The target was endonuclease YncB, a thermonuclease-family protein from Paracoccus laeviglucosivorans, possibly a single domain of it.

Target sequence: MTRSLASTFALFLFATCASAGAADIVGIATVIDGDTIEIHGERIRLAGIDAPEAAQLCQTTKGQPWRCGQQAALALAGHLSQRTVHCVPTGRDQYRRVLAYCRVKGDDIGLWMVSSGRAVGYYDRDKRYGEAERTAVRRKIGIWQGAFERPHLWRKARRDAVKSHKQAVTN

Starting 76-residue minibinder: ETNLEYALKNPKKFKKIIKKFKQEFVNNAEDLLDDPKKAKKFKDLLKKGDIKGLKKFMKKYAKRFASAVDVAMRFQ

The two are predicted to dock like this:
Amino acid sequence: MTRSLASTFALFLFATCASAGAADIVGIATVIDGDTIEIHGERIRLAGIDAPEAAQLCQTTKGQPWRCGQQAALALAGHLSQRTVHCVPTGRDQYRRVLAYCRVKGDDIGLWMVSSGRAVGYYDRDKRYGEAERTAVRRKIGIWQGAFERPHLWRKARRDAVKSHKQAVTN
Amino acid sequence: ETNLEYALKNPKKFKKIIKKFKQEFVNNAEDLLDDPKKAKKFKDLLKKGDIKGLKKFMKKYAKRFASAVDVAMRFQ
């Protein structure tokens, strides 16, 4: 056994580890909202899902409003807690956020959000969440217990309302 | 100082957070605590409105609650 072999091996491993760039993102997450987290200052959008917006309301079985967007964010924060989150990037969105599939305790976070009725499938290009969503719908889990707007449609409706108000004020 | 530490020191703030987010905490107790007995105890304290018991419980399990309280205080 030679000391130079151990040193060479350690240096080689260090060099390969140091080239970690924008590959995987690993750390303790701050939850921004129900489909957006931040790790080491990097804003990450959970790929393939869409959670209700923070201001968005859903309906209970009896038609009572509930804060489904805030609940989704709170639930995600509780689920991630101070546990290490591991994100695998798949690209960037139009706002230059990292799009990623993220895991906690080895489990896909997006899958947990969809299967627990806290998010819907959305541009689920890798077809990860369809069965979980169909099951949540069938069992009326979470947001599926009552009426709600799909989050992207809710966003569109709010953009349209702001545009109409802005035009009314400026004319 | 963390948002949880701040809330635990401020009775009016803590009570407001508990009142506003009671149902969300009840719904997430099992996932927050990873222990059915701890989750049941936490839910019982929430349902009773036992503020002193809740402060003690959440201080004991601060790592479990820190991120959720951060979100709750943001939405206050």
């Amino acid at each position: 056994m030679t000391r130079s072999l151990a040193s060479t091996f350690a240096l080689f491993l260090f060099a390969t580890c140091a080239s970690a760039g924008a590959a995987d993102i690993v750390g303790i997450a701050t939850v921004i909202d129900g489909d957006t987290i931040e790790i080491h200052g990097e804003r990450i959008r959970l790929a393939g899902i869409d959670a209700p917006e923070a201001a968005q309301l859903c309906q209970t079985t009896k038609g009572q409003p509930w804060r489904c967007g805030q609940q989704a964010a709170l639930a995600l924060a509780g689920h991630l807690s101070q546990r290490t989150v591991h994100c695998v990037p798949t690209g960037r969105d139009q706002y230059r956020r990292v799009l990623a599939y993220c895991r906690v305790k080895g489990d896909d976070i997006g899958l947990w959000m969809v299967s627990s009725g806290r998010a819907v499938g959305y541009y689920d290009r890798d077809k990860r969440y369809g069965e979980a969503e169909r099951t949540a719908v069938r069992r009326k889990i979470g947001i599926w217990q009552g009426a709600f707007e799909r989050p992207h449609l809710w966003r569109k409706a709010r953009r349209d309302a702001v545009k109409s108000h802005k035009q009314a004020v400026t004319n | 100082e963390t948002n949880l530490e701040y809330a635990l020191k401020n009775p009016k703030k803590f009570k407001k957070i508990i009142k506003k987010f009671k149902q969300e905490f009840v719904n997430n107790a099992e996932d927050l605590l990873d222990d059915p007995k701890k989750a049941k105890k936490f839910k019982d304290l929430l349902k009773k409105g036992d503020i002193k018991g809740l402060k003690k419980f959440m201080k004991k399990y601060a790592k479990r609650f820190a991120s959720a309280v951060d979100v709750a205080m943001r939405f206050q």

The site centered on the target helix running from Q70 to H79, flanked by V31 and I32 on a strand and by loops carrying S81, Q82, R83, K105 and R118. The binder met it mainly with helices 2 and 5. All structures and outcomes here were predicted by a model, and none was tested experimentally. Each mutant was a set of swaps in the binder, made on and compared with the best design so far, the incumbent.

K63P/F75L altered helix 5, where K63 made a backbone hydrogen bond to target S81 and F75 packed against target A54, Q70 and A73. The calculation disfavored it. P63 only grazed the target's Q82, and L75 kept Q70 alone. Proline may have strained the helix, or leucine may have covered too little surface.

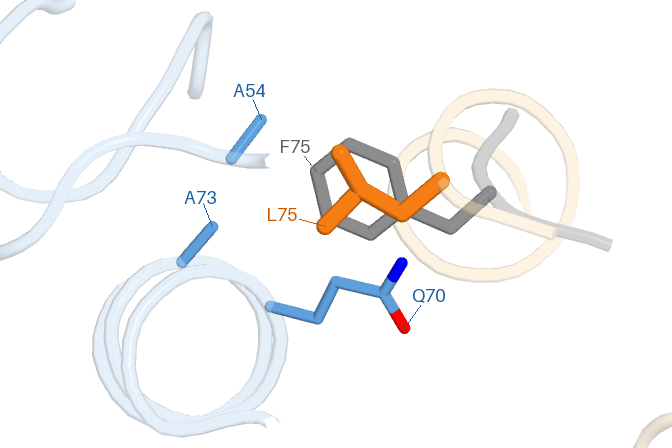
F75L beside target A54, Q70 and A73, with the old side chain in gray, the new one in orange and target residues in blue. Throughout, dashed lines are the polar contacts of just the one model drawn; some don't hold up in repeat predictions, and the text doesn't count them.

In A72V/R74N, the binder's A72 had just brushed target L74, while its R74 had hydrogen-bonded to the backbone of target V31 and I32. Predicted affinity fell sharply. V72 remained peripheral, and N74 made no lasting contact. Asparagine was probably too short to reach the strand's backbone as arginine had.

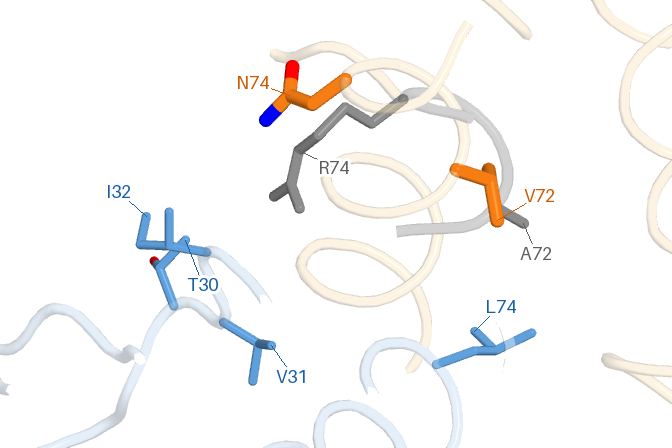
R74N and A72V with target T30, V31, I32 and L74.

K63N/A68Q/A72P replaced the binder lysine bonded to target S81 and two alanines: A68, lightly touching target L74, A77 and G78, and A72, at the edge of L74. It came out far behind in the prediction, and the model could not place it reliably. Proline within helix 5 and a polar glutamine facing a nonpolar patch were both plausible causes.

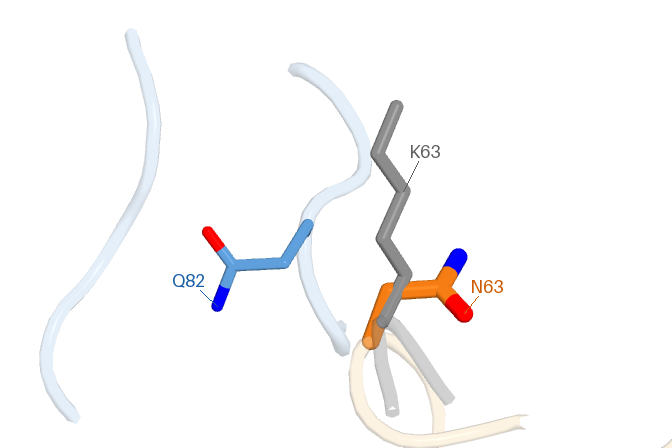
K63N near target Q82, with the mutant overlaid on the incumbent's pose.

K13L/E30D/A68I combined two helix 2 positions that had no steady target contact with A68, the alanine skimming target L74, A77 and G78. The calculation favored this mutant, and it became the incumbent with all three swaps. L13 and D30 stayed out of the interface, and I68 still touched its neighbors only lightly. Binder E24 gained a hydrogen bond to target Q71 and binder F75 reached target L74, although K63 lost its bond to the target's S81. A larger hydrophobic side chain may have suited the patch, but its contribution was not isolated.

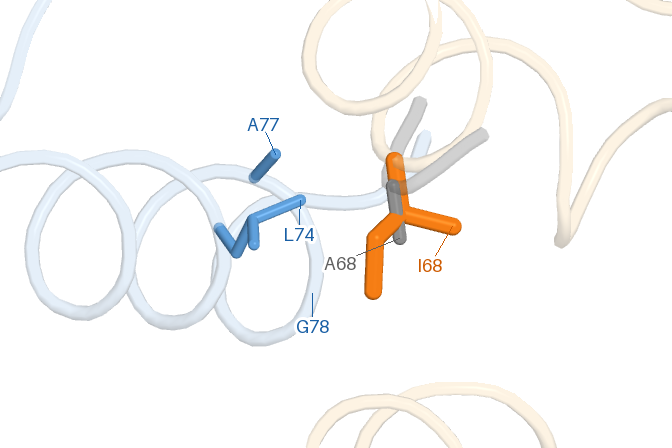
A68I facing target L74, A77 and G78.

K55R/I68A changed a helix 4 lysine that lay off the interface and reverted the isoleucine facing target L74, A77 and G78. These swaps were expected to hurt considerably. R55 found no partner, A68 no longer reached the target's G78, binder D31 let go of target H79, and binder F75 lost target L74. Because K55R was conservative and made no contact, the result suggested that I68 mattered more than its light contacts implied.

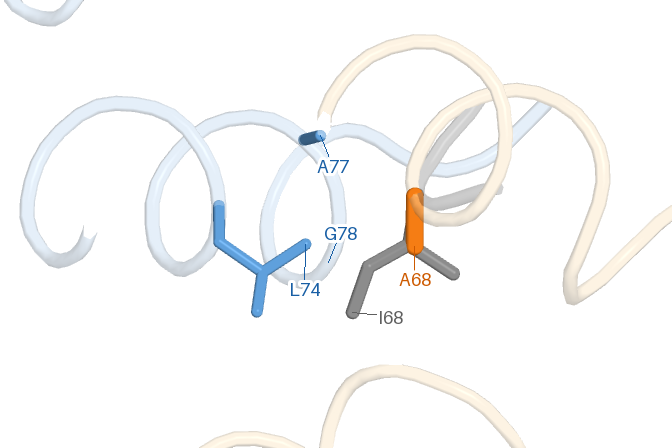
I68A opposite target L74, A77 and G78.

K63T/I68D/R74Y took in the binder's K63, now barely meeting target S81 and Q82, its I68 over the nonpolar patch, and its R74, bonded to the backbone of target V31 and I32. The mutant was strongly disfavored by the calculation, with no dependable binding mode. Aspartate would put a charge against nonpolar surface, and tyrosine lacks arginine's array of hydrogen-bond donors; either could have been responsible.

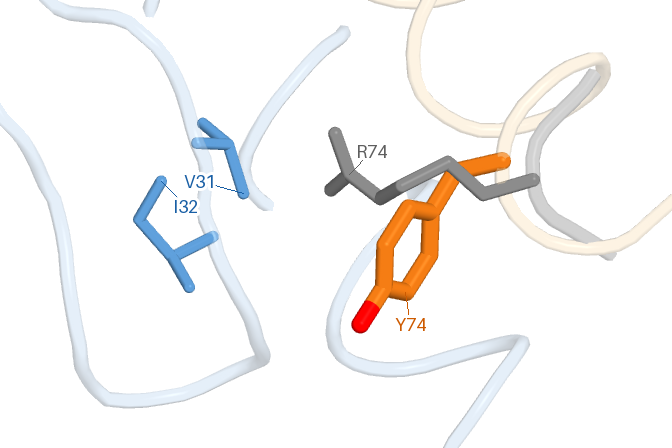
R74Y by target V31 and I32, with the mutant superimposed on the incumbent's pose.

N27D/Q76L involved a helix 2 residue and the binder's C-terminal residue, neither in steady contact with the target. Predicted affinity increased, and both swaps were carried into the new incumbent. D27 and L76 did not engage the target either, so the contacts offered no explanation.

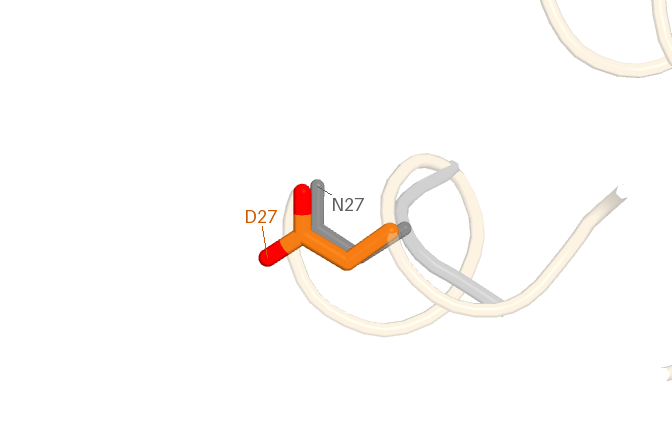
N27D, with no target residue near enough to be drawn.

In N28H/V71S/F75K, binder N28 had been grazing target L74 and A75. Binder V71 had nestled among target V31, A73, L74 and A77, and binder F75 had rested on target Q70, A73 and L74. The prediction put this mutant far behind and settled on no trustworthy arrangement. Exchanging both hydrophobic side chains for polar or charged ones probably dismantled the nonpolar center of the interface.

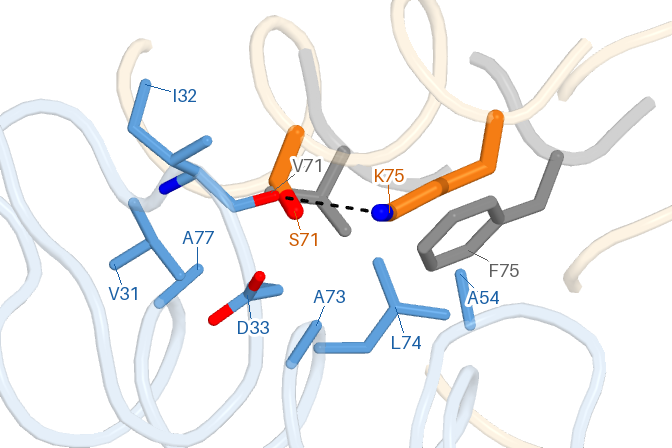
F75K and V71S among target V31, I32, D33, A54, A73, L74 and A77.

E24M/L32A/F75H replaced binder E24, which hydrogen-bonded to target Q71 and packed against Q71 and L74, binder L32, which lay on target G78, and F75 on its patch at target Q70, A73 and L74. The combination was expected to hurt. M24 retained only the target's L74. A32 stayed on G78 and added a backbone hydrogen bond to target R83, but binder D34 lost its salt bridge to that arginine. H75 hydrogen-bonded to target Q70 while giving up A73 and L74. The new polar contacts apparently did not repay the losses.

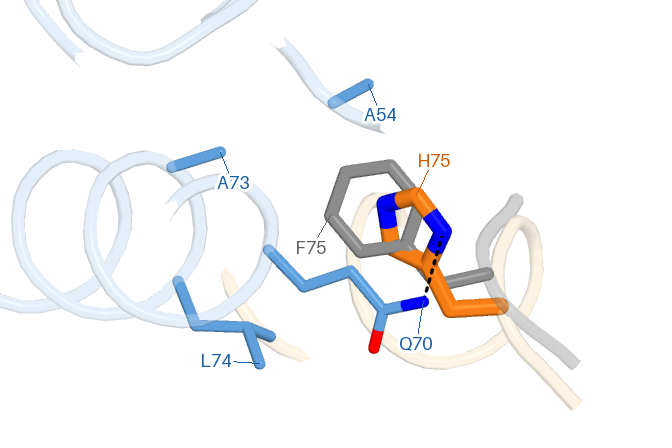
F75H near target A54, Q70, A73 and L74.

E24H/F75E revisited the binder glutamate on target Q71 and L74 and the phenylalanine on target Q70, A73 and L74. Predicted affinity decreased by a large margin. H24 preserved the glutamate's contacts, whereas E75 hydrogen-bonded to the target's Q70 and left A73 and L74. Position 75 was thus the likelier culprit, since a carboxylate is costly to strip of water and covers nonpolar surface poorly.

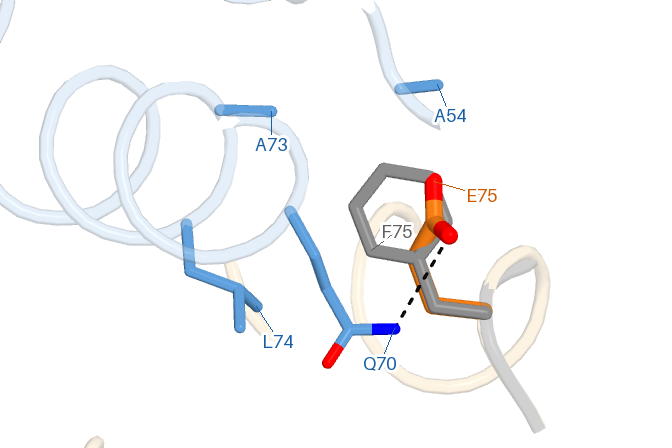
F75E with target A54, Q70, A73 and L74.

For S67T/R74F, binder S67 had packed against target A77 and S81 and hydrogen-bonded to Q82 and the S81 backbone, while binder R74 held the strand at target V31 and I32. The mutant came out behind in the prediction. T67 reproduced the serine's contacts, but F74 had no stable partner, and binder F75 slipped off target L74. A phenyl ring cannot donate hydrogen bonds to backbone carbonyls, which probably accounted for the decline.

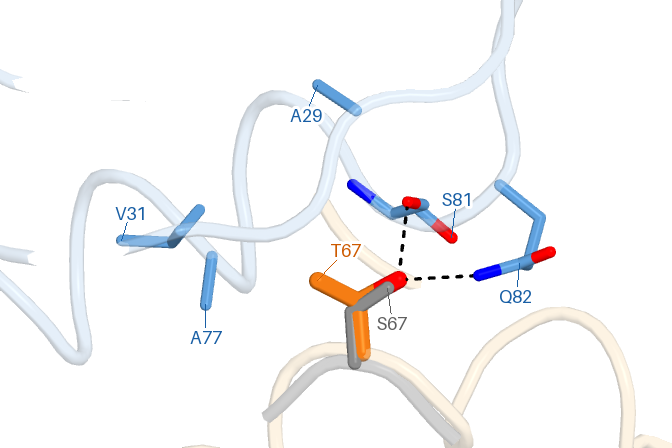
S67T amid target A29, V31, A77, S81 and Q82.

F21Y/D34E/F75L made conservative changes to binder F21, which rested on target L74, binder D34, salt-bridged to target R83 and K105, and F75, on target Q70, A73 and L74. It was disfavored by the calculation. Y21 still met the target's L74, E34 kept the salt bridges and packed against R83, and L75 lost only A73. So little changed that the contacts gave no clear cause.

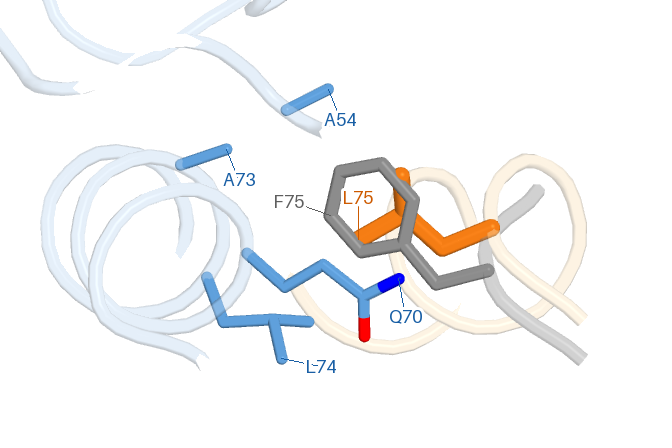
F75L next to target A54, Q70, A73 and L74.

F21V/D31K/F75Q again changed the binder phenylalanines that shared target L74, along with binder D31, which packed on and hydrogen-bonded to target H79 and made a backbone hydrogen bond to R83. Predicted affinity dropped. V21 no longer reached the target, and K31 traded the aspartate's contacts for packing on target W112. Q75 bonded to the backbone of target Q70 and kept L74, but not A73. Thinner hydrophobic cover may have contributed, as may a lysine brought near the target's basic residues.

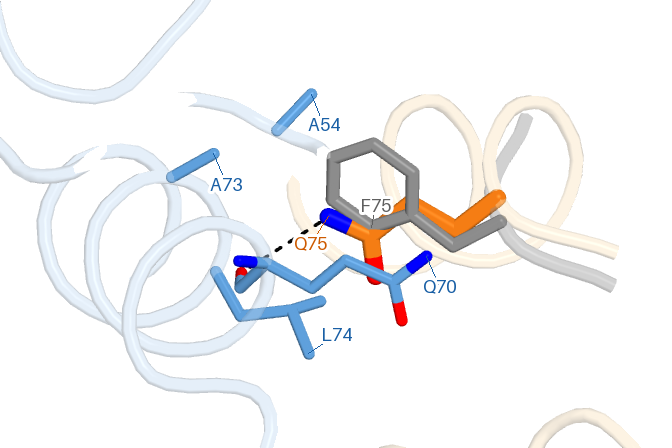
F75Q alongside target A54, Q70, A73 and L74.

L32E/R74Y swapped the binder leucine lying over target G78 and the arginine bonded to the backbone of target V31 and I32. The calculation weighed heavily against it and yielded no convincing complex. Every mutant lacking binder R74 had now fallen behind, consistent with those backbone bonds acting as an anchor, though a glutamate pressed against the target helix could also have hurt.

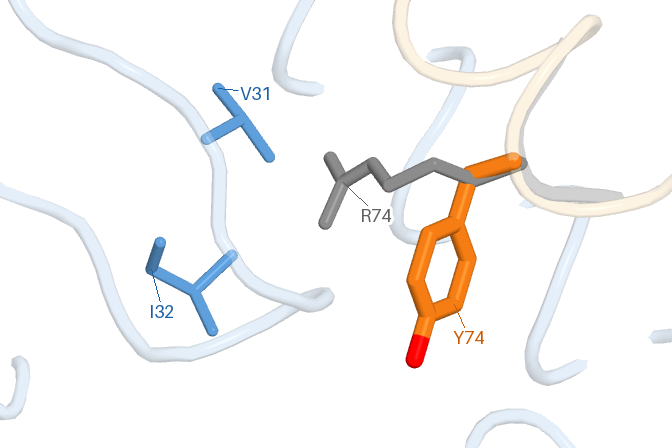
R74Y near target V31 and I32, with the mutant placed on the incumbent's pose.

In R64Q/F75L, binder R64 had made a backbone hydrogen bond to target S81 while sitting near the like-charged R83, and F75 had covered target Q70, A73 and L74. Predicted affinity was essentially unchanged, and the incumbent stayed. Q64 packed against target Q82, L75 held Q70 and L74, and binder S67 lost its hydrogen bonds to the target loop. Leucine may have been an adequate substitute, with its partner swaps causing the earlier declines, or relief of charge repulsion may have offset a cost here.

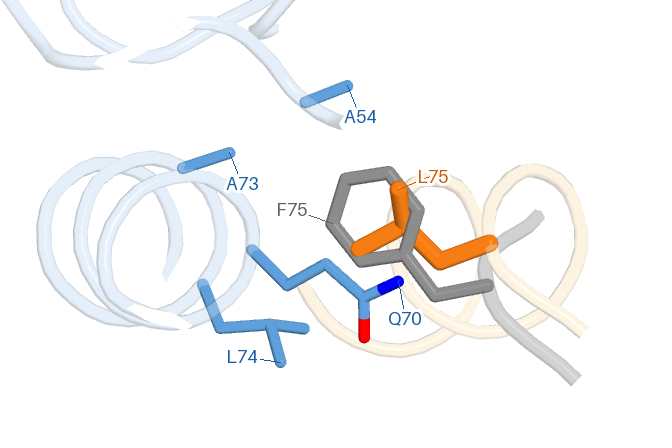
F75L against target A54, Q70, A73 and L74.

D31S/L32I changed neighbors in helix 2: binder D31, which engaged target H79 and bonded through its backbone to R83, and binder L32, on target G78. This mutant came out ahead in the prediction and became the incumbent. S31 released the target's H79 but kept the bond to R83, while I32 stayed on G78 and added backbone hydrogen bonds to S81 and R83. Binder N28 bonded to target R118 and binder R64 packed against R83, although D34 lost its salt bridge to R83 and S67 lost S81. The pair seemed to seat the end of helix 2 more closely against the target loop, with neither swap separable from the other.

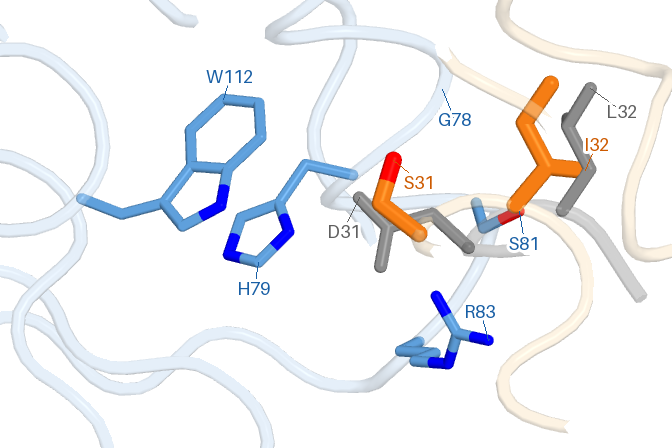
D31S and L32I with target G78, H79, S81, R83 and W112.

That mutant was the best design overall. It carried K13L/N27D/E30D/D31S/L32I/A68I/Q76L and was predicted to bind far better than the start, with a confidently modelled interface.

Final sequence: ETNLEYALKNPKLFKKIIKKFKQEFVDNADSILDDPKKAKKFKDLLKKGDIKGLKKFMKKYAKRFASIVDVAMRFL

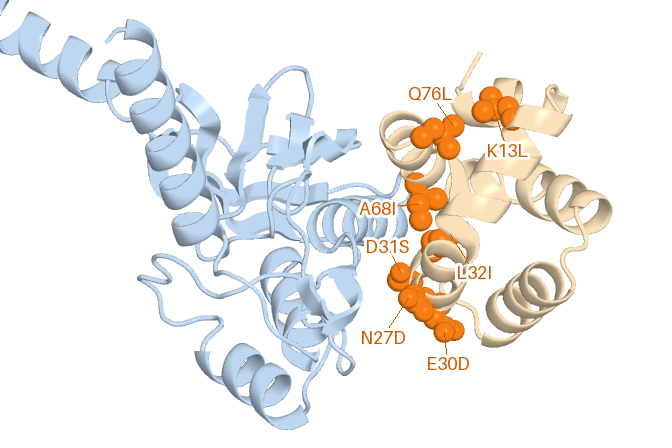
The final complex, with the target in pale blue, the binder in pale orange and side chains that differ from the start as orange spheres.

For this target, the predictions favored a hydrophobic face over the helix residues A73, L74, A77 and G78. The binder supplied it with phenylalanine at 21, isoleucine at 32 and 68, valine at 71 and phenylalanine at 75, where leucine was possibly tolerable. They also favored arginine at binder position 74, long enough to donate hydrogen bonds to the backbone of target V31 and I32. Around the rim, the best design paired binder E24 with target Q71, N28 with R118, D34 with K105 and S67 with Q82, while binder positions 31, 32 and 64 held the target's S81–R83 loop largely through backbone hydrogen bonds.

The calculations argued against replacing binder R74 with a short or aromatic side chain, shrinking position 68, putting polar or charged groups at 68, 71 or 75, placing a charge at 32, and introducing proline into helix 5. Every mutant combined several swaps, so these preferences remained inferences, best supported where the pattern recurred, at binder positions 68, 74 and 75.